# Fitting a minibinder to a nematode SH2 domain protein

A protein surface that mixes aromatic rings, aliphatic side chains and polar groups makes competing demands on a partner. The greasy parts favor a close-fitting cover that shuts out water, while any polar group buried in the process needs a replacement for the water it loses. That is the problem posed by this site on an SH2 domain-containing protein from Rhabditida, which a 63-residue minibinder approaches mainly with two helices.

Every structure here is predicted, and every binding outcome is inferred from those models rather than measured.

Target sequence: MVAFFDWYFKLAEIINKYLYQMWMDGLIYGFCGKDEAEELLRSCPRSCLLVRFSDVDYGKVKISVRYRNGVLQHHWYDHTDLNARSLQKELLSNHKFSDIELIYPDINLEAALGSRQKRHGNRKPRILNPTPVYFDNQGAATSAF

Starting binder: EKIFDGYTAEEARVMLQALVIVYLYKQTTSPESKEELKEQARAVVKAGGDNAKDAKEEVKKVI

The predicted pose of the binder on its target:
């Protein structure tokens, strides 16, 4: 599979073109499967979203949310979506995110993404040790994770 | 320049993160952004420990 470098370049381009500020502000969790994202979100004390990437469905940024009522949902945005509307504007303006207070793990969403000065500009990305899905993950093959 | 085969999951994760940071470093013209990306690269390599041997070399080539 030649996917690693194709995946790397596609990911790097999406980040550079559409997500650069969110990356630099430390708002992107990193690589994370759906089940891990749900577990992380269940650990949050408040409504929260988590910005992640997946090697199964590459070329997309994924937004996992846990609402105040505890419901979990997953959304995705590809190159076309991000070109039409920035992710920052999508998260601030789309009603499906109006209930969300935090960006994982504890960053105030309005403060981080609003039109105010970047108070989190020196935060490093929290690239935690996400599930390593792109080399040995076809779902079933990585059950040992 | 890189071989997918032969990396553990941890090595590949560290390498992927390092390479993305290096890409962003090359693209930005902002000195402040370059310094922040340099710090990110150092942090990824440090956090990767023994899994960061190849990533460290790639970072050193550019940063």
């Amino acid at each position: 599979m030649v996917a690693f470098f194709d995946w790397y370049f596609k990911l790097a381009e999406i980040i550079n073109k559409y997500l650069y500020q969110m990356w630099m502000d430390g708002l992107i969790y990193g690589f994370c499967g759906k089940d891990e994202a749900e577990e992380l979100l269940r650990s949050c004390p408040r409504s929260c979203l988590l910005v992640r990437f997946s090697d199964v469905d590459y070329g997309k940024v994924k937004i996992s949310v846990r609402y105040r009522n505890g419901v979990l949902q997953h959304h995705w945005y590809d190159h076309t979506d991000l070109n039409a509307r920035s992710l920052q504007k999508e998260l601030l303006s789309n009603h499906k995110f109006s209930d969300i207070e935090l960006i994982y793990p504890d960053i105030n969403l309005e403060a981080a993404l609003g039109s105010r000065q970047k108070r989190h500009g020196n935060r490093k990305p929290r690239i935690l040790n996400p599930t390593p899905v792109y080399f040995d993950n076809q779902g079933a093959a990585t059950s040992a994770f | 320049e890189k071989i997918f085969d032969g990396y553990t999951a941890e090595e590949a994760r560290v390498m992927l993160q390092a390479l993305v940071i290096v890409y962003l470093y090359k693209q930005t013209t902002s000195p402040e952004s370059k310094e922040e990306l340099k710090e990110q690269a150092r942090a990824v390599v440090k956090a990767g420990g023994d899994n960061a041997k190849d990533a460290k070399e790639e970072v050193k080539k550019v940063i």

Each mutant is made from, and compared with, the best design so far, called the parent sequence. All mutations are in the binder.

## Along the target's helices

The first mutant combines E39D and Q40Y in helix 2, and computed binding goes down. In the parent sequence, binder E39 has no consistent partner, while binder Q40 hydrogen-bonds to target W23 and rests against both that residue and target P125. The mutant cannot be placed on the target with confidence, so its contacts are unknown. Trading the glutamine amide for a bulky ring is the likelier cause, although the pair does not separate the two effects.

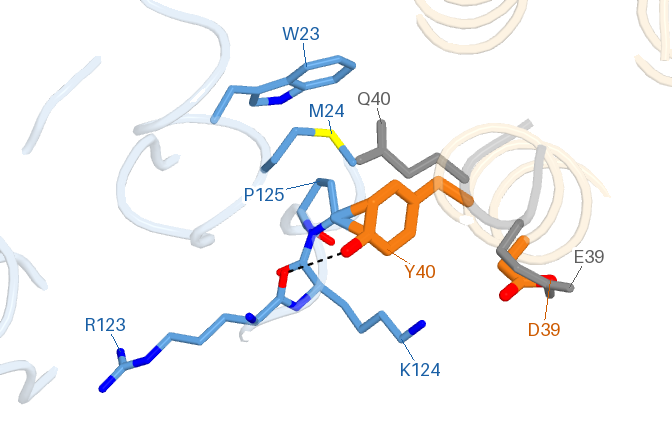
The Q40Y and E39D mutations near target W23, M24 and P125, with old side chains in gray, new ones in orange and target residues in blue. Only one of the repeated predictions is pictured each time, with dashes for its possible hydrogen bonds; the description keeps to bonds found in a majority of the models.

Pairing R13M with L24Y in helix 1 is predicted to destabilize the complex. Binder R13 originally lies along the target loop at N129, P130 and P132, and binder L24 nestles among target I15, N16, Y20 and W23. No reliable pose emerges for the mutant. Tyrosine may be too large for the leucine's niche, or the loss of arginine's charged tip may matter.

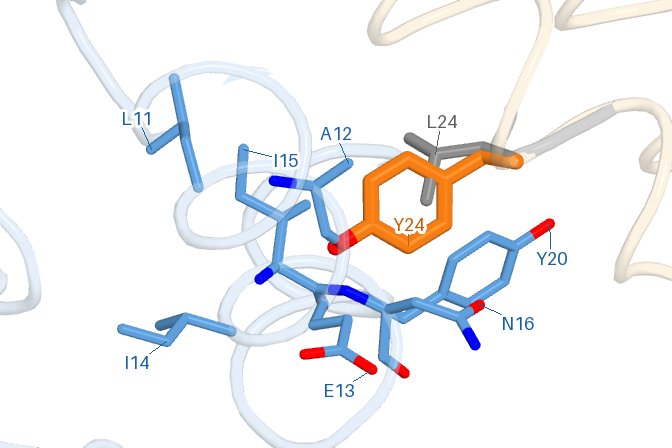
L24Y, overlaid on the parent pose, with target residues including I15, N16 and Y20.

With Y23W alone, the design is expected to be a weaker binder. Binder Y23 extends from helix 1 across target Y8, A12 and N16, whereas the tryptophan version has no trustworthy placement. Both residues are aromatic, but tryptophan is wider and lacks the hydroxyl, so this surface appears to ask for more than just a ring.

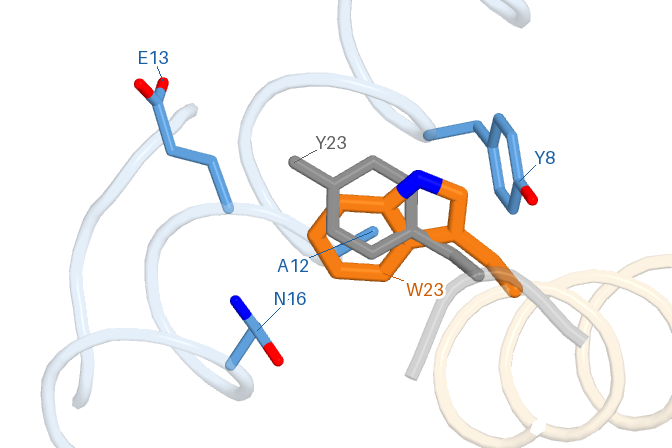
Y23W beside target Y8, A12, E13 and N16.

One helical turn away, L19V lowers computed binding. Binder L19 touches target F4 and Y8, and its backbone hydrogen-bonds to that tyrosine. The mutant's pose is uncertain, but valine is shorter and branches closer to the backbone, so it may fall short of the rings and suit the helix less well.

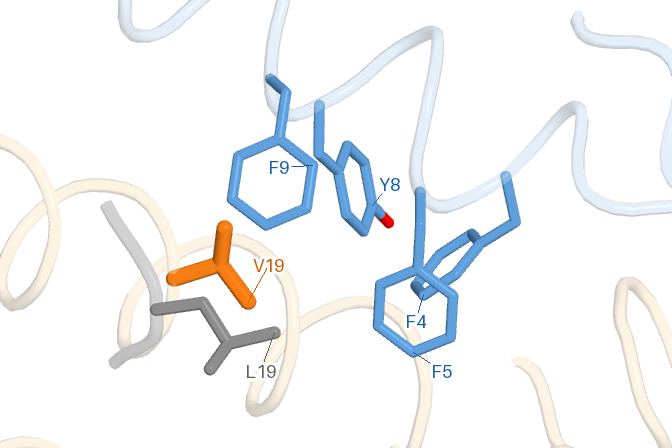
L19V with target F4, F5, Y8 and F9.

Q17H, also in helix 1, is predicted to stabilize the complex. The glutamine makes no lasting contact with the target, while the histidine meets target W23 and L128. Binder R13 also picks up a contact with target T131. A compact, flat ring plausibly settles against this hydrophobic surface more readily than a flexible amide does. Q17H becomes part of the parent sequence.

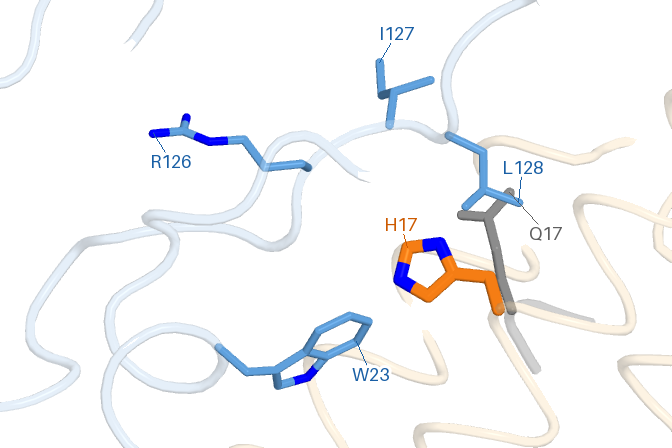
Q17H near target W23, R126, I127 and L128.

## The N-terminal loop and the flanks of the site

I3Y, in the binder's N-terminal loop, leaves computed binding about the same. The isoleucine touches target Y134, whereas the tyrosine lies against target F4, and binder E1 gains a contact with target M1. The loop seems to exchange one resting place for another of similar value. The mutation is not carried forward.

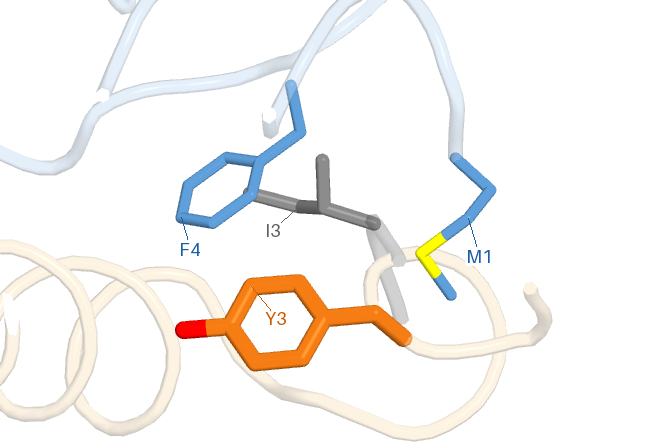
I3Y near target M1 and F4, with the parent binder overlaid on the mutant's pose.

When S33V and L37R are made together in helix 2, computed binding falls sharply. In the parent sequence, binder S33 hydrogen-bonds to target Y20 and binder L37 leans on target M24. The mutant yields no dependable model of the complex, but either change could hurt. Valine's side chain cannot form the hydrogen bond, and arginine brings a charge to a position facing a nonpolar methionine.

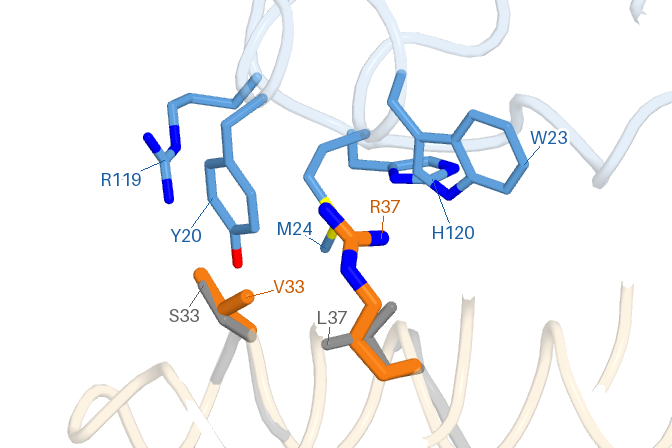
S33V and L37R, overlaid on the parent pose, with target residues including Y20, W23 and M24.

The mutant carrying L19Y and L37F is expected to bind more weakly. Binder Y19 preserves the contact and backbone hydrogen bond with target Y8 and reaches target F4 and F5. Binder F37 keeps target M24 and adds target Y20. Elsewhere, binder F4 loses touch with target F135. The contacts do not readily explain the decline, a reminder that touching more of the target need not mean fitting it better.

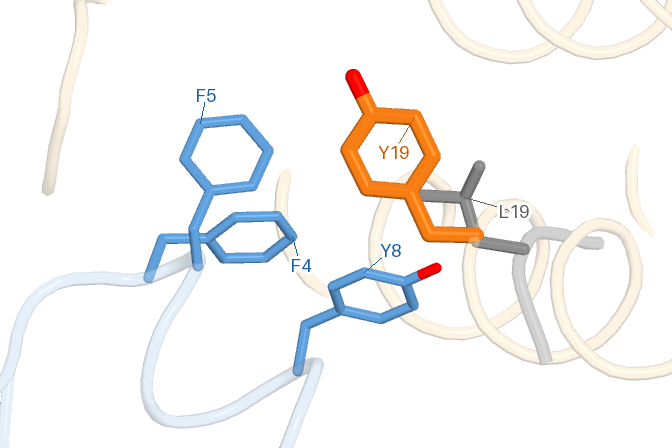
L19Y among target F4, F5 and Y8.

Q40T on its own is predicted to destabilize the complex severely. Binder Q40 hydrogen-bonds to target W23 and touches target P125, and with threonine in its place the binder has no clear docking position. Threonine is polar too, but probably too short to reach the tryptophan. Together with the earlier mutant containing Q40Y, this suggests that the position needs a hydrogen-bonding group at a particular distance and angle.

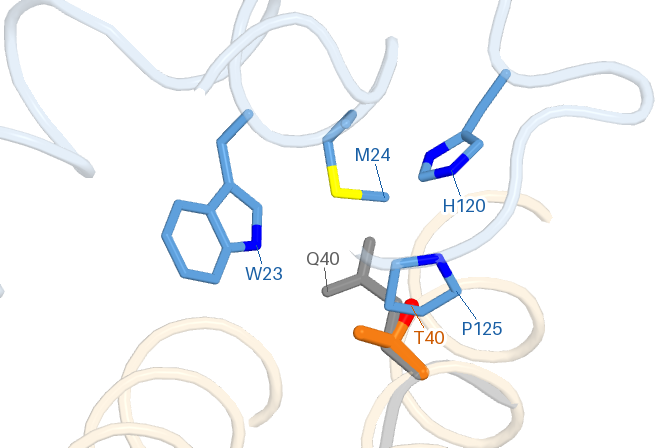
Q40T, overlaid on the parent pose, near target W23, M24, H120 and P125.

Computed binding goes down with the helix 1 pair A12L and R13T. Binder A12 only grazes target F4, but binder R13 runs along target L128, P130 and T131 and hydrogen-bonds to the backbone of target N129, P130 and T131. The new contacts cannot be read reliably. Threonine is unlikely to match arginine's reach, though crowding by the added leucine could also contribute.

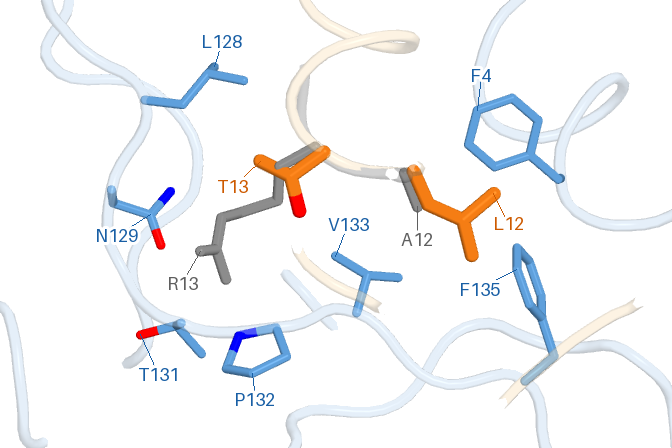
A12L and R13T, overlaid on the parent pose, with target residues including F4, L128, N129 and T131.

Made by itself, L37F gives what is expected to be a weaker binder. The leucine sits against target M24, and this time the phenylalanine mutant has no convincing pose. Every mutant that replaces binder L37 has fared worse, consistent with a spot that prefers a medium-sized aliphatic side chain. The result also means that the earlier decline with L19Y and L37F cannot be pinned on L19Y.

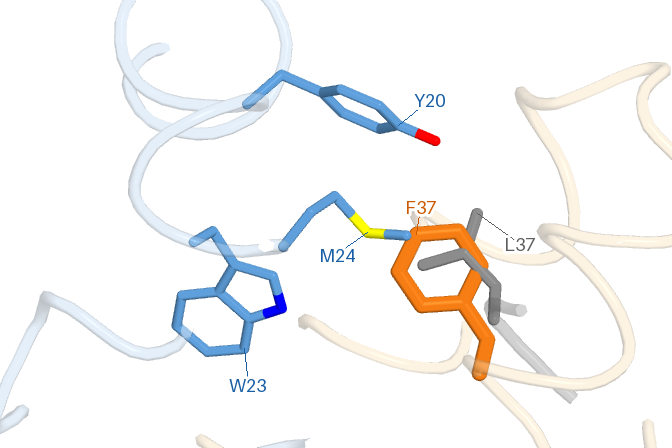
L37F beside target Y20, W23 and M24.

E10K in helix 1 and S33D in helix 2 together send computed binding up by a large margin. Binder E10 has no regular partner, and the lysine merely brushes target T142. Binder D33 retains the serine's hydrogen bond to target Y20 while fitting against target Y20 and M24. A carboxylate is a good acceptor for a tyrosine hydroxyl, which may account for part of the gain.

The whole binder also shifts. Its R13 leaves target T131, meets target F31 and forms a salt bridge with target E36, and its M15 reaches target F4. Meanwhile, binder F4 parts from target F135 and binder Q40 from target P125. The benefit could lie in this rearrangement, and neither mutation can take sole credit. Both enter the parent sequence.

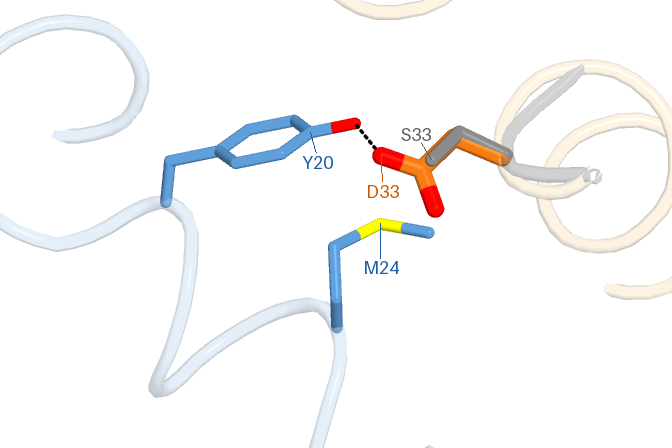
S33D with target Y20 and M24, with the parent binder overlaid on the mutant's pose.

## The middle of helix 1

The combination of L16R and E39N is predicted to stabilize the complex. Binder L16 sits in a hydrophobic cluster of target F4, W7, Y8, L11 and F31. The arginine stays against target W7 and F31 and extends to a salt bridge with target D55. As the pose adjusts, binder H17 gains target P130 and binder Y23 gains target E13, while binder V20 loses target L11 and A12.

Arginine can lay its long side chain along aromatic rings and still deliver a charge beyond them. That makes L16R the more plausible contributor, since binder position 39 has no steady contact before or after, but the pair does not isolate it. Both mutations are carried forward.

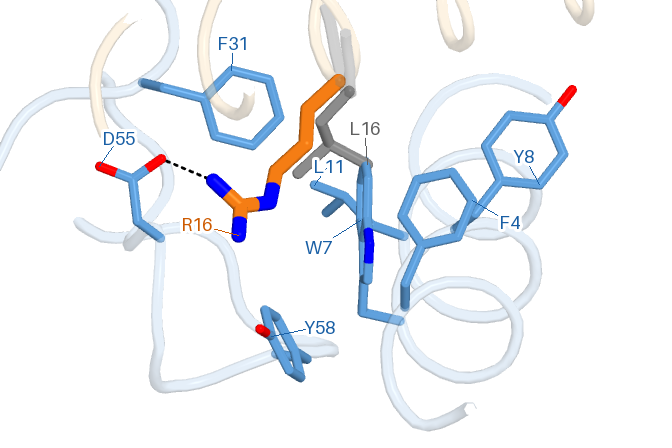
L16R with target residues including W7, Y8, F31 and D55.

With H17R in helix 1 and V44M in helix 2, computed binding drops steeply. Binder H17 touches target W23, F31 and P130, but in the mutant's shifted pose the arginine keeps only F31. Binder V44 just skims target P130, and the methionine finds no stable partner. Losing the histidine ring's fit is a reasonable explanation, though V44M may share the blame.

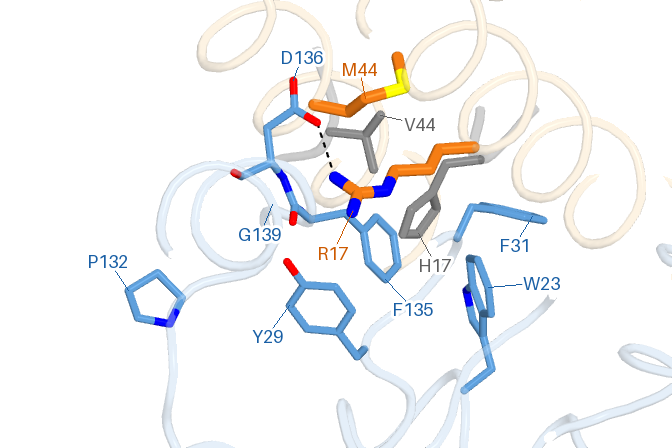
H17R and V44M with target residues including W23, F31, P132 and F135.

The V20M mutant is expected to be a weaker binder. Binder V20 contacts target I15 and W23, and methionine keeps these while adding target W7, L11 and A12. Its neighbors change too: binder H17 gains a hydrogen bond to the backbone of target F31 but loses target W23, and binder Y23 loses target E13. The longer side chain may win its extra contacts at the expense of the fit around it.

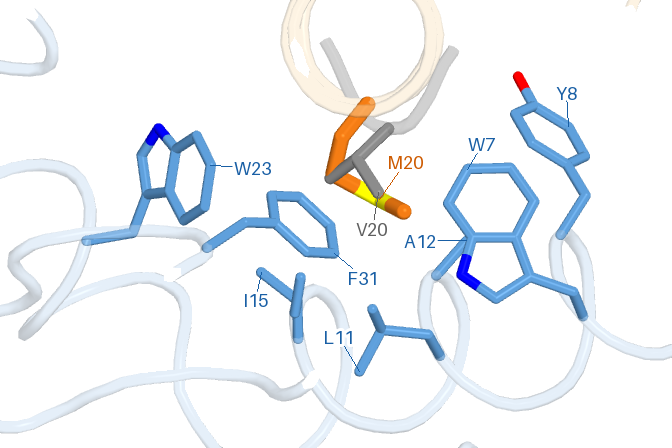
V20M among target residues including W7, L11, A12, I15 and W23.

R16L, together with N51P in a binder loop, is predicted to destabilize the complex greatly. The restored leucine lies against target F4, W7, Y8 and F31, but the salt bridge to target D55 is gone. The binder moves, bringing its V20 against target Y8, while its R13 loses a hydrogen bond to the backbone of target F31 and its Y23 loses target E13. This supports a role for arginine at binder position 16. Still, although position 51 makes no persistent target contact in either form, proline could alter the binder's own backbone.

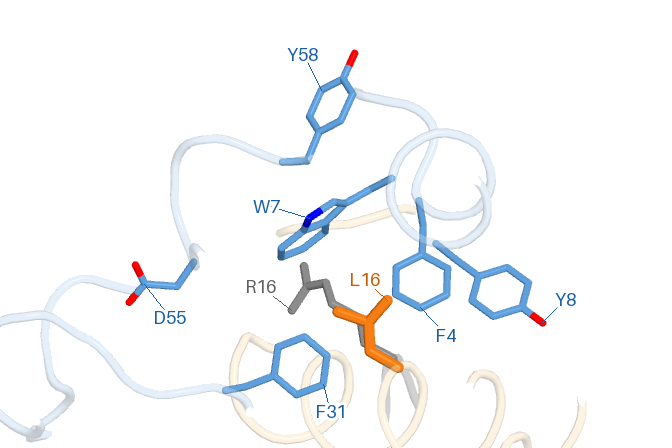
R16L with target F4, W7, Y8, F31, D55 and Y58.

Combining Y23W with A47K in helix 2 takes computed binding far down. Binder Y23 spans target Y8, A12, E13 and N16, whereas tryptophan retains only A12 and N16. Binder position 47 trades target T131 for Y134. In the altered pose, binder T28 hydrogen-bonds to target Y20, but binder H17 loses target P130 and binder Q27 loses target N16. Y23W was unfavorable alone in an earlier parent sequence, so it probably contributes here, while the lysine's share is unknown.

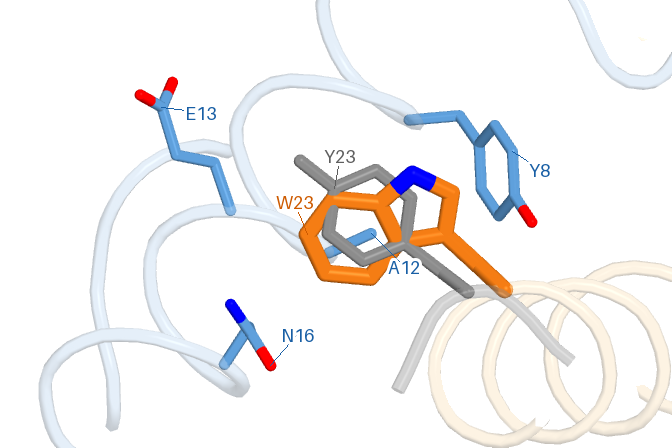
Y23W against target Y8, A12, E13 and N16.

## The interface as a whole

The best design of the series carries E10K, L16R, Q17H, S33D and E39N, and it is expected to be a much stronger binder than the starting sequence. Its interface is modelled with confidence.

Final binder: EKIFDGYTAKEARVMRHALVIVYLYKQTTSPEDKEELKNQARAVVKAGGDNAKDAKEEVKKVI

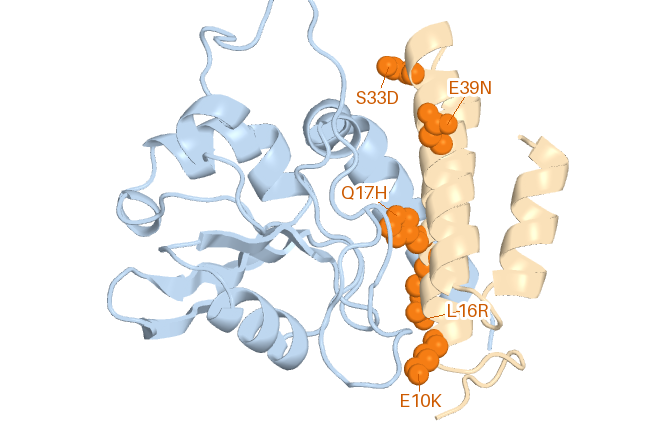
The final complex, with the target in pale blue, the binder in pale orange and the side chains that differ from the start as orange spheres.

The predictions favor a helix 1 with long, positively charged side chains followed by a closely fitted, largely nonpolar face. Binder R13 forms salt bridges with target E36 and D55 and hydrogen-bonds to the backbone of target F31. Binder R16 also pairs with target D55 while lying against target W7 and F31. Beside them, the favored residue at binder position 17 is a compact histidine, which meets target W23, F31 and P130. Farther along, size and shape appear to matter: the models place binder L19 against target F4 and Y8, binder V20 and L24 around target I15 and W23, and binder Y23 across target Y8, A12, E13 and N16.

On helix 2, the predictions favor well-placed hydrogen bonds on either side of an aliphatic contact. Binder D33 engages target Y20, binder L37 covers target M24, and binder Q40 reaches target W23.

They disfavor shortening binder L19 or Q40, and enlarging binder V20, Y23 or L37. Mutants that give up binder R13, R16 or H17 also lose computed binding, although that evidence comes from paired mutations. In these models, the target prefers moderately sized side chains on its hydrophobic patches and polar side chains that reach their partners, and extra bulk is no substitute for either.